# Mutating a helical minibinder against vinculin

The target is a protostome sequence from vinculin, a protein that links cell adhesions to the actin cytoskeleton. The binding site is a long, largely hydrophobic surface formed by several helices and edged with charged residues. The 68-residue binder lays two helices and their connecting loop against it.

Target sequence: MDVIKAAQEISDAGAKLNSLAKQIGDESVESETKKDLFAYLQRITLYCQQLNITSRVKADVQQVGNELVVSGLESAMSLIQTARNLLNAVVLTVKAAYIASTKVFFCTIYLTKPKYYEILLKI

Starting binder: EEEEESSSRSKILKELFSTARELLKAVDKIIDGFDDLVGDPGEKFREVVRSWEKEIDGLQRKVEALEQ

Modelled complex:
């Protein structure tokens, strides 16, 4: 089942992302960006776990061929919301890590590309 | 000394971008696996994934430009 394999890939990638971003944060001298980065990492850990659990439960339901169609629909919508939350946290992490690594004085990403946050929030 | 530190941060940052792409692809596989159930909201989500991949590519190009 490709879903179970993908769930494992999410867990592995999430842990690696957390480790890499933490290394950047530990070497950073910027206190606000550093605090934001670590907060985003906590969100990534949470959402990866939620997505892994939700996808595994959903795969088990499909394999049994159950008649709980309503349950399947609600699980699918919960899956999309969890995935959306994860993507938001990843984007915030990537941007914060970039700023911390390049020592951008004015957090240019926040000032010049606010629409990326708006796009991510609307899905 | 300072060159080594800068190179190390650039390498970690590039690997961070690569790992983020892996995560996006894994999420896309999950949503694709439930495509029949997620329908229109799933398609809109995949559009965001594509936009995000383009953004990461842009950030990687900026990092590579700084190394030169």
């Amino acid at each position: 089942m490709d879903v179970i394999k993908a769930a494992q890939e999410i867990s592995d990638a999430g842990a690696k992302l957390n480790s890499l971003a933490k290394q950047i944060g530990d070497e950073s001298v910027e206190s606000e960006t550093k605090k934001d980065l670590f907060a985003y990492l906590q969100r990534i850990t949470l959402y990866c776990q939620q997505l892994n659990i939700t996808s595994r439960v959903k795969a088990d339901v499909q394999q049994v061929g159950n008649e709980l169609v309503v349950s399947g629909l609600e699980s699918a919508m919960s899956l999309i919301q969890t995935a959306r939350n994860l993507l938001n946290a990843v984007v915030l992490t990537v941007k914060a890590a970039y700023i911390a690594s390049t020592k951008v004085f004015f957090c240019t990403i926040y000032l010049t590309k606010p629409k990326y946050y708006e796009i991510l929030l609307k899905i | 000394e300072e060159e080594e530190e800068s190179s190390s941060r650039s390498k970690i940052l590039k690997e961070l971008f690569s790992t983020a792409r892996e995560l996006l692809k894994a999420v896309d596989k999950i949503i694709d696996g439930f495509d029949d159930l997620v329908g229109d909201p799933g398609e809109k989500f995949r559009e965001v994934v594509r936009s995000w991949e383009k953004e990461i590519d842009g950030l990687q190009r900026k990092v590579e430009a700084l190394e030169q």

All structures and binding outcomes here are computed rather than measured. Each round mutates the baseline, the best binder so far.

## 1. Leu13Met/Pro41Ile/Phe45Asn

With Leu13Met/Pro41Ile/Phe45Asn, predicted binding drops sharply. Met13 in the first helix and Ile41 in the second keep their predecessors' contacts. Phe45, however, covers target Ala83, Arg84, Leu87 and Ile123, whereas Asn45 reaches only Ile80 and Arg84, hydrogen-bonding to the latter. That bond is probably a poor exchange for an aromatic ring on a hydrophobic patch. The starting design stays.

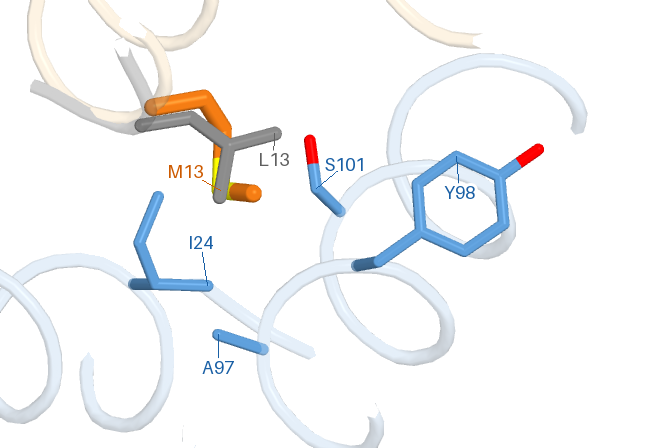
Leu13Met beside target Ile24, Ala97, Tyr98 and Ser101, with the old side chain gray, the new one orange and target residues blue. Here and below, any dashes link polar atoms that lie close in one sampled model; the discussion ignores those that don't recur across predictions.

## 2. Leu24Glu/Leu37Ile/Val63Tyr

Leu24Glu/Leu37Ile/Val63Tyr is expected to make the binder a much looser partner. Leu24 rests on target Leu87, which Glu24 only grazes. In the loop, Ile37 gains contact with target Leu73, while Tyr63 meets target Tyr98 as valine does. A carboxylate beside a hydrophobic surface is the likeliest cause, and the set is discarded.

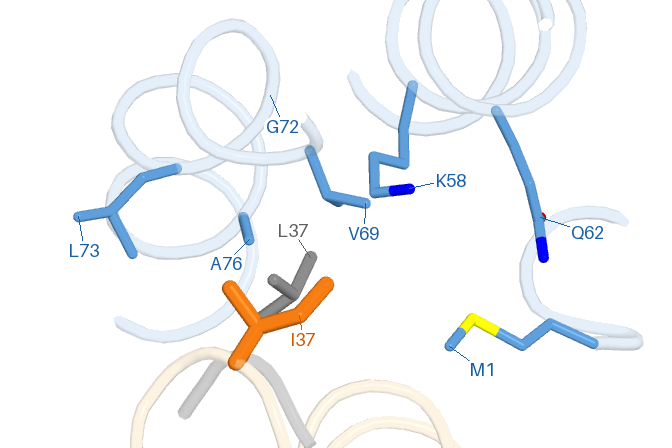
Leu37Ile with target Gly72, Leu73 and Ala76.

## 3. Glu2Ser/Leu16Ile/Asp35Gly

Relative to the baseline, Glu2Ser/Leu16Ile/Asp35Gly raises predicted affinity. Ile16 occupies the same patch as leucine, on target Leu17, Leu20 and Ala21. Positions 2 and 35 have no persistent target contact before or after, although each sheds a negative charge. Elsewhere, binder Arg9 gains contact with target Ser101. The contacts offer no clear explanation, and all three mutations carry forward.

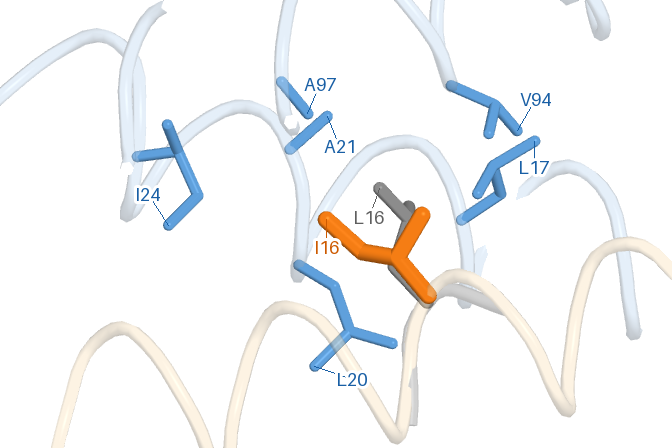
Leu16Ile among target Leu17, Leu20, Ala21 and Val94.

## 4. Ile30Leu/Pro41Ala

With Ile30Leu/Pro41Ala, the modelled complex seems more tightly bound. Leu30 retains target Ala6 and Ile10 and adds Val3, but leaves Ala7, Leu51 and Leu79. Ala41 touches target Met77, where proline in this baseline has no stable contact. Binder Phe34 and Phe45 both gain target Ile80, and Leu37 gains Leu73. The region around the loop may therefore sit better, though neither mutation can be credited alone. Both join the baseline.

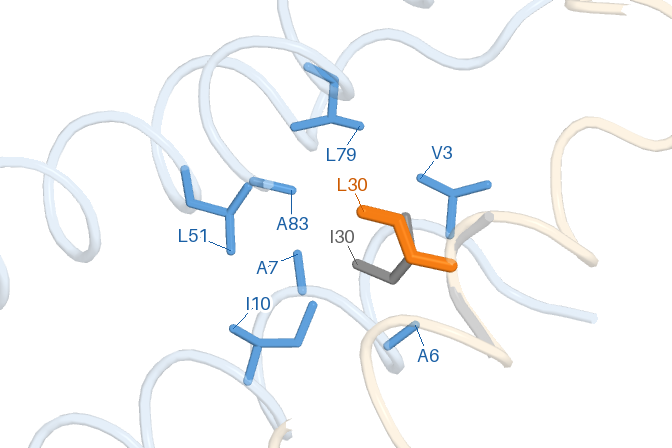
Ile30Leu near target Val3, Ala6, Ile10 and Leu79.

## 5. Arg9Thr/Lys44Asp

Predicted affinity after Arg9Thr/Lys44Asp stands below that of the baseline. Arg9, early in the first helix, lies against target Ile24 and Ser101, and the shorter threonine keeps only Ser101. Position 44 has no lasting contact in either form. Lost reach, or lost positive charge near target Glu27, may be responsible. Neither mutation is kept.

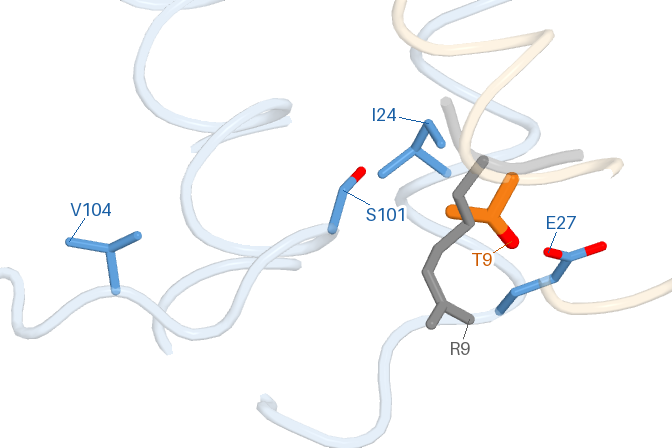
Arg9Thr with target Ile24, Glu27 and Ser101.

## 6. Arg9Asp/Ala26Pro

For Arg9Asp/Ala26Pro, computed binding deteriorates greatly. Asp9 gives up arginine's packing and brings a negative charge close to target Glu27. Pro26 adds target Ala6 to alanine's contacts with Glu9 and Ile10, but a mid-helix proline cannot donate a backbone hydrogen bond. Charge repulsion and helix strain are both plausible, and the baseline is unchanged.

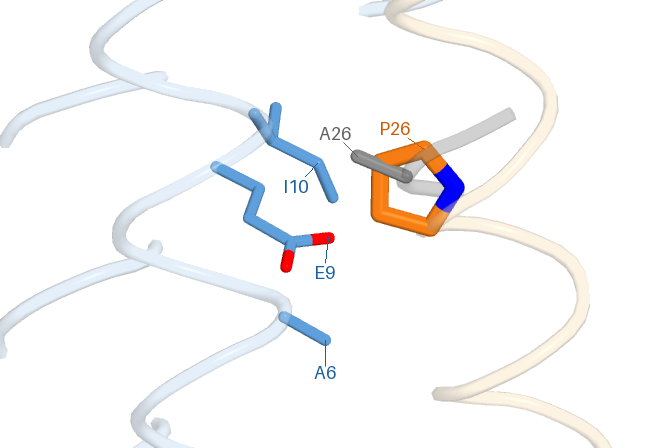
Ala26Pro facing target Ala6, Glu9 and Ile10.

## 7. Glu1Val/Phe45Trp/Leu66Val

On introducing Glu1Val/Phe45Trp/Leu66Val, binding falls in the model. Trp45 keeps target Ile80, Ala83 and Leu87 but loses Arg84, and binder Phe34 loses target Ala76 and Ile80. Near the termini, Val66 gives up leucine's contact with target Phe105, and Val1 loses a marginal one with Val104. The bulkier ring may disturb local packing, or the shortened side chain at 66 may matter. The set is dropped.

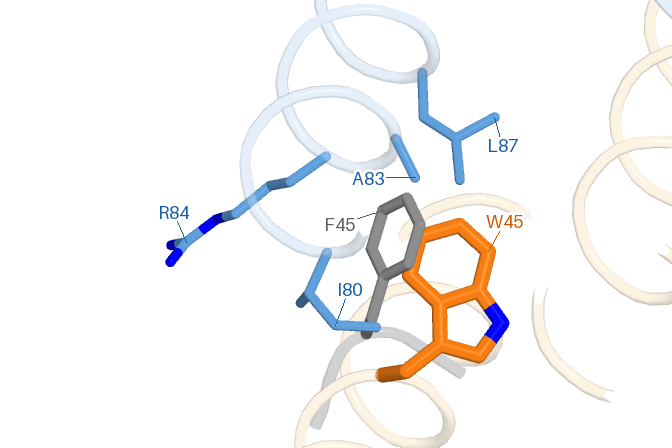
Phe45Trp against target Ile80, Ala83, Arg84 and Leu87.

## 8. Glu15Gln/Ile16Tyr/Leu24Ala

Glu15Gln/Ile16Tyr/Leu24Ala yields a far weaker predicted partner for vinculin. Gln15 still touches target Leu20. Tyr16 keeps isoleucine's contacts and adds target Thr93, but binder Leu13 loses Ala97 and Tyr98, suggesting that the ring displaces this part of the helix. Ala24 no longer reaches target Leu87, a contact that also fades in round 2. None of the three is adopted.

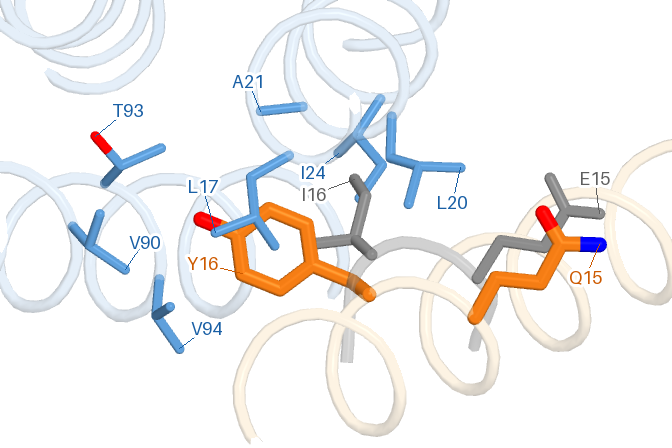
Ile16Tyr and Glu15Gln near target Leu17, Leu20, Thr93 and Val94.

## 9. Arg9Tyr/Phe34Glu

Against the baseline, Arg9Tyr/Phe34Glu lowers computed affinity. Tyr9 leaves target Ile24, keeps Ser101 and hydrogen-bonds to Glu27, including its backbone. Phe34, at the end of the first helix, covers target Val3, Ala76, Leu79 and Ile80. Glu34 keeps only Leu79 of these and forms a salt bridge with Lys58. The new polar interactions apparently do not repay the lost packing, so the baseline stays.

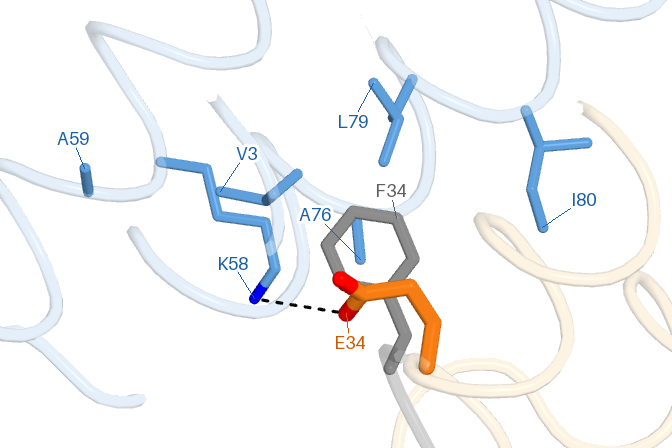
Phe34Glu with target Val3, Lys58, Ala76, Leu79 and Ile80.

## 10. Ser8Arg/Ala26Leu

With Ser8Arg/Ala26Leu, the complex is predicted to hold together more tightly. Ser8 has no regular partner, whereas Arg8 forms a salt bridge with target Glu27. Leu26 presents a larger hydrophobic side chain to the same target Glu9 and Ile10 that alanine touches. Binder Leu23 gains target Gly14 and Leu17, although the salt bridge from binder Lys29 to target Glu9 disappears. Charge pairing and fuller packing may both contribute, and this design becomes the baseline.

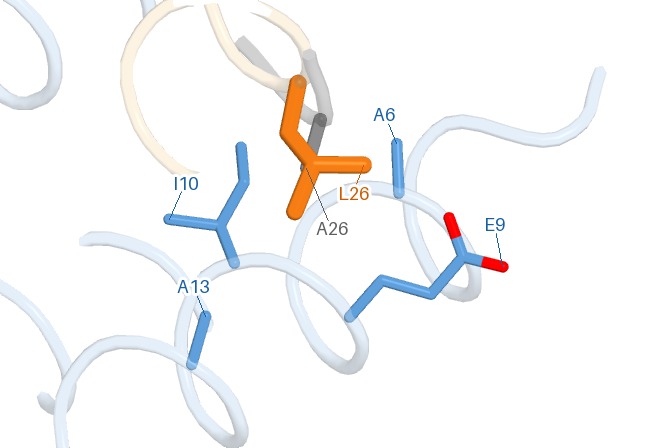
Ala26Leu beside target Ala6, Glu9, Ile10 and Ala13.

## 11. Leu13Met/Lys25Asp/Trp52Leu

Affinity after Leu13Met/Lys25Asp/Trp52Leu is modelled below the baseline level. Met13 adds target Ile24 and Ser101 to leucine's Ala97 and Tyr98. In the second helix, Leu52 keeps target Leu87 and Val91 but loses tryptophan's contact with Asn88. Position 25 stays off the interface while reversing its charge. The smaller side chain at 52 is one possible cause, and the set is discarded.

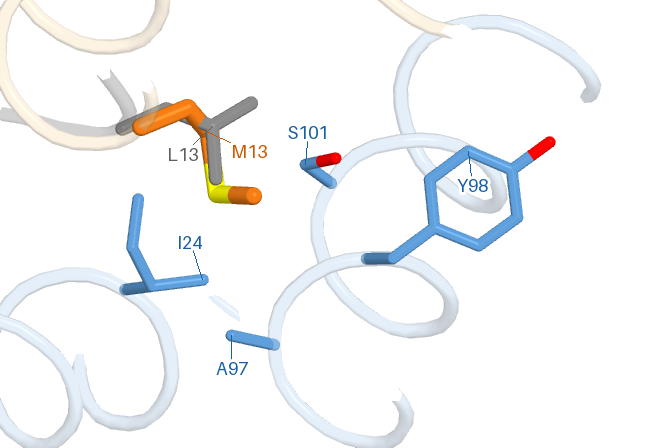
Leu13Met among target Ile24, Ala97, Tyr98 and Ser101.

## 12. Ile31Val/Leu59Thr

For Ile31Val/Leu59Thr, predicted binding weakens. Val31 still meets target Ile80. Thr59 keeps target Tyr98 and exchanges Lys95 for Val94, while binder Leu13 loses Tyr98. Both mutations reduce hydrophobic bulk, and both new residues favor helices less, either of which could explain the result. Ile31 and Leu59 remain.

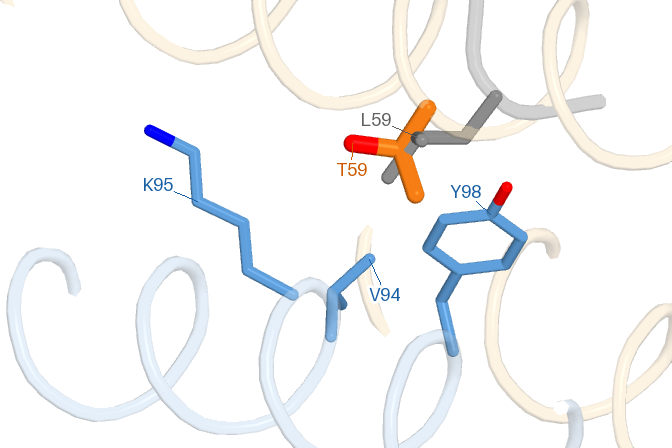
Leu59Thr near target Val94, Lys95 and Tyr98.

## 13. Arg9Thr/Lys25Asp/Gly42Val

With Arg9Thr/Lys25Asp/Gly42Val, binding drops steeply in the model. In this baseline Arg9 also forms a salt bridge with target Glu27, and threonine loses both that and the Ile24 contact. Asp25 again has no partner. Val42 brushes target Ile80 where glycine makes no contact, while binder Leu37 loses target Leu73 and Ala76. Crowding near the loop may compound the missing charge pair. The baseline is retained.

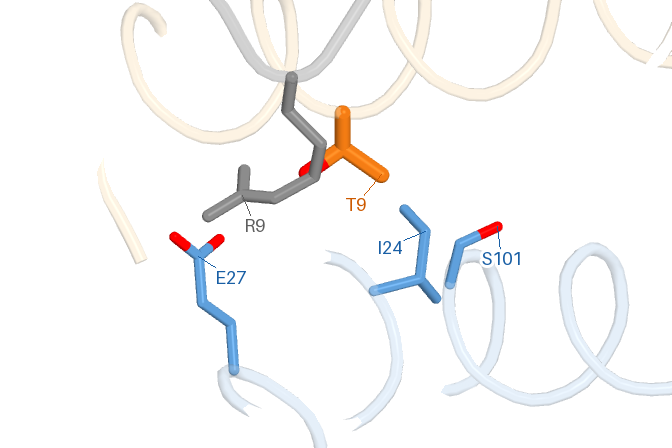
Arg9Thr beside target Ile24, Glu27 and Ser101.

## 14. Arg8Lys/Phe45Leu/Ile56Leu

Arg8Lys/Phe45Leu/Ile56Leu is expected to loosen the binder's hold. Lys8 preserves the salt bridge with target Glu27, and Leu56 contacts target Val94 more fully than isoleucine does. Leu45 keeps target Ile80 and Arg84 but loses Ala83 and Leu87, as asparagine does in round 1. Incomplete coverage of that patch is a likely contributor, and the mutations are not kept.

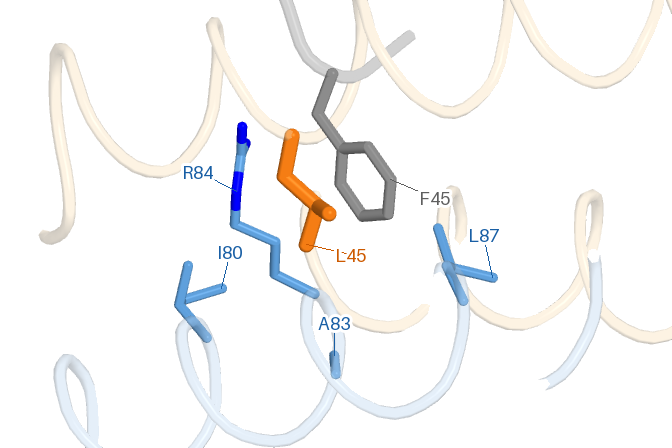
Phe45Leu with target Ile80, Ala83, Arg84 and Leu87.

## 15. Leu37Ile/Ser51Gly

Leu37Ile/Ser51Gly keeps predicted affinity at about the baseline level. Leu37 lies on target Leu73 and Ala76, whereas Ile37 only skims Leu73. Position 51 has no consistent contact either way. This tolerance suggests that Leu37Ile is not the main problem in round 2, although the background differs. The baseline does not change.

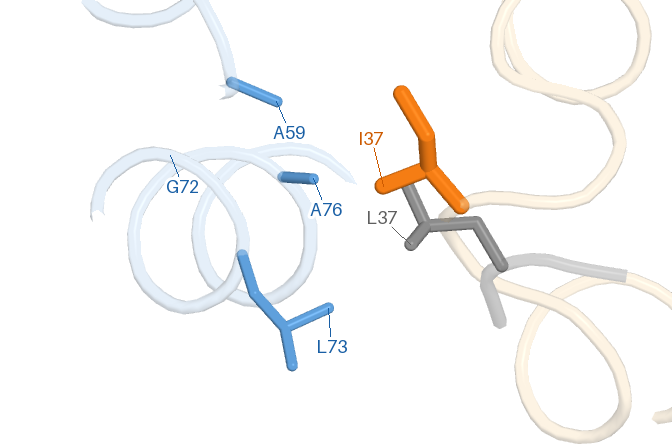
Leu37Ile near target Gly72, Leu73 and Ala76.

## 16. Leu13Val/Leu23Tyr/Leu37Phe

With Leu13Val/Leu23Tyr/Leu37Phe, the modelled complex seems much more loosely bound. Val13 loses target Ala97 and Tyr98. Tyr23 keeps target Ile10 and Val90 but turns from Ala13, Gly14 and Leu17 toward Leu86 and Leu87, hydrogen-bonding to the Leu87 backbone. Phe37 adds target Gly72 to leucine's contacts. Binder Ile16 and Val27 also lose packing, suggesting that a ring at 23 and a shorter residue at 13 unseat the first helix. The set is dropped.

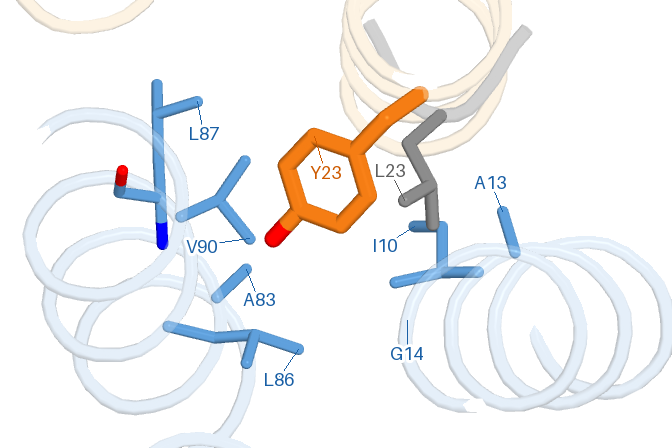
Leu23Tyr among target Ile10, Ala13, Gly14, Leu86, Leu87 and Val90.

## 17. Arg9His/Glu22Trp

Computed affinity after Arg9His/Glu22Trp is lower than the baseline's. His9 keeps target Ile24 and Ser101, but replaces the salt bridge to Glu27 with a hydrogen bond. Binder Glu5 also comes close to that like-charged residue. Trp22, like glutamate, scarcely contacts target Ala13. Poorer charge matching is the likely explanation, and neither mutation is adopted.

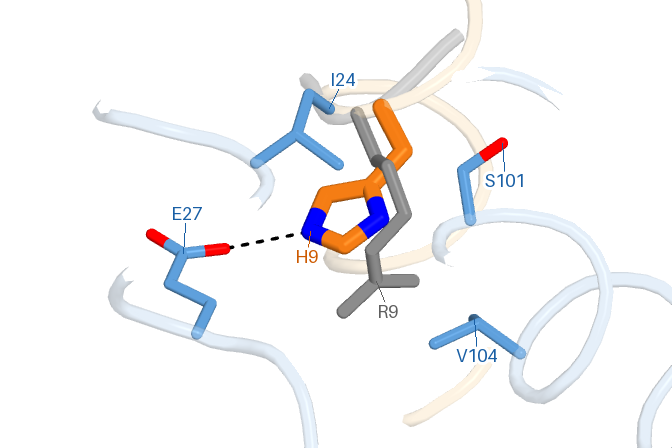
Arg9His with target Ile24, Glu27 and Ser101, the old binder laid onto the new pose.

## What the predictions favor

The best design is that of round 10, carrying Glu2Ser/Ser8Arg/Leu16Ile/Ala26Leu/Ile30Leu/Asp35Gly/Pro41Ala. It is predicted to bind far better than the starting design, with a confidently modelled interface.

Final binder: ESEEESSRRSKILKEIFSTARELLKLVDKLIDGFGDLVGDAGEKFREVVRSWEKEIDGLQRKVEALEQ

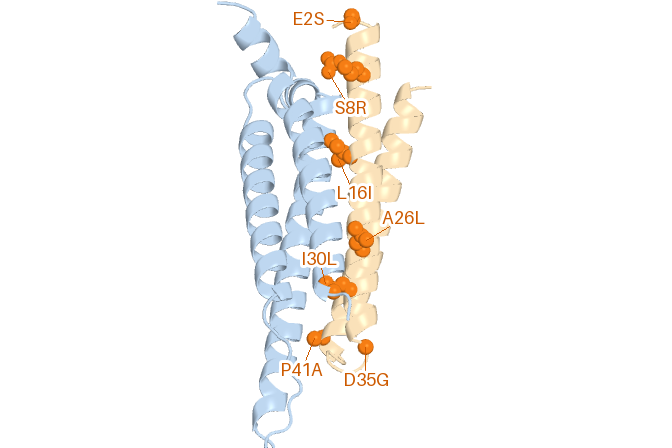
The final complex, with the target pale blue, the binder pale orange and side chains that differ from the start as orange spheres.

The predictions favor a continuous aliphatic face on the first helix. Binder Ile12, Leu13 and Ile16 together cover target Leu17, Leu20, Ile24, Ala97 and Tyr98. Binder Leu23, Leu26 and Val27 surround target Ile10, and Leu24 meets Leu87.

Larger rings appear to suit the other patches: binder Phe34 and Phe45 flank target Ile80, and Trp52 covers Leu87, Asn88 and Val91. Binder Leu59 and Val63 extend the hydrophobic face to target Tyr98. At the edge, the models favor positive charge at binder positions 8 and 9, opposite target Glu27. Every design that replaces Arg9 or Phe45 fares worse, although each carries other mutations too.

With the same caveat, the predictions argue against tyrosine at binder positions 16 and 23, proline within the first helix, and an acidic residue at 9. They also disfavor shrinking the hydrophobic side chains at 13, 24, 52 and 59, or trading the rings at 34 and 45 for polar residues, even when a new hydrogen bond or salt bridge forms.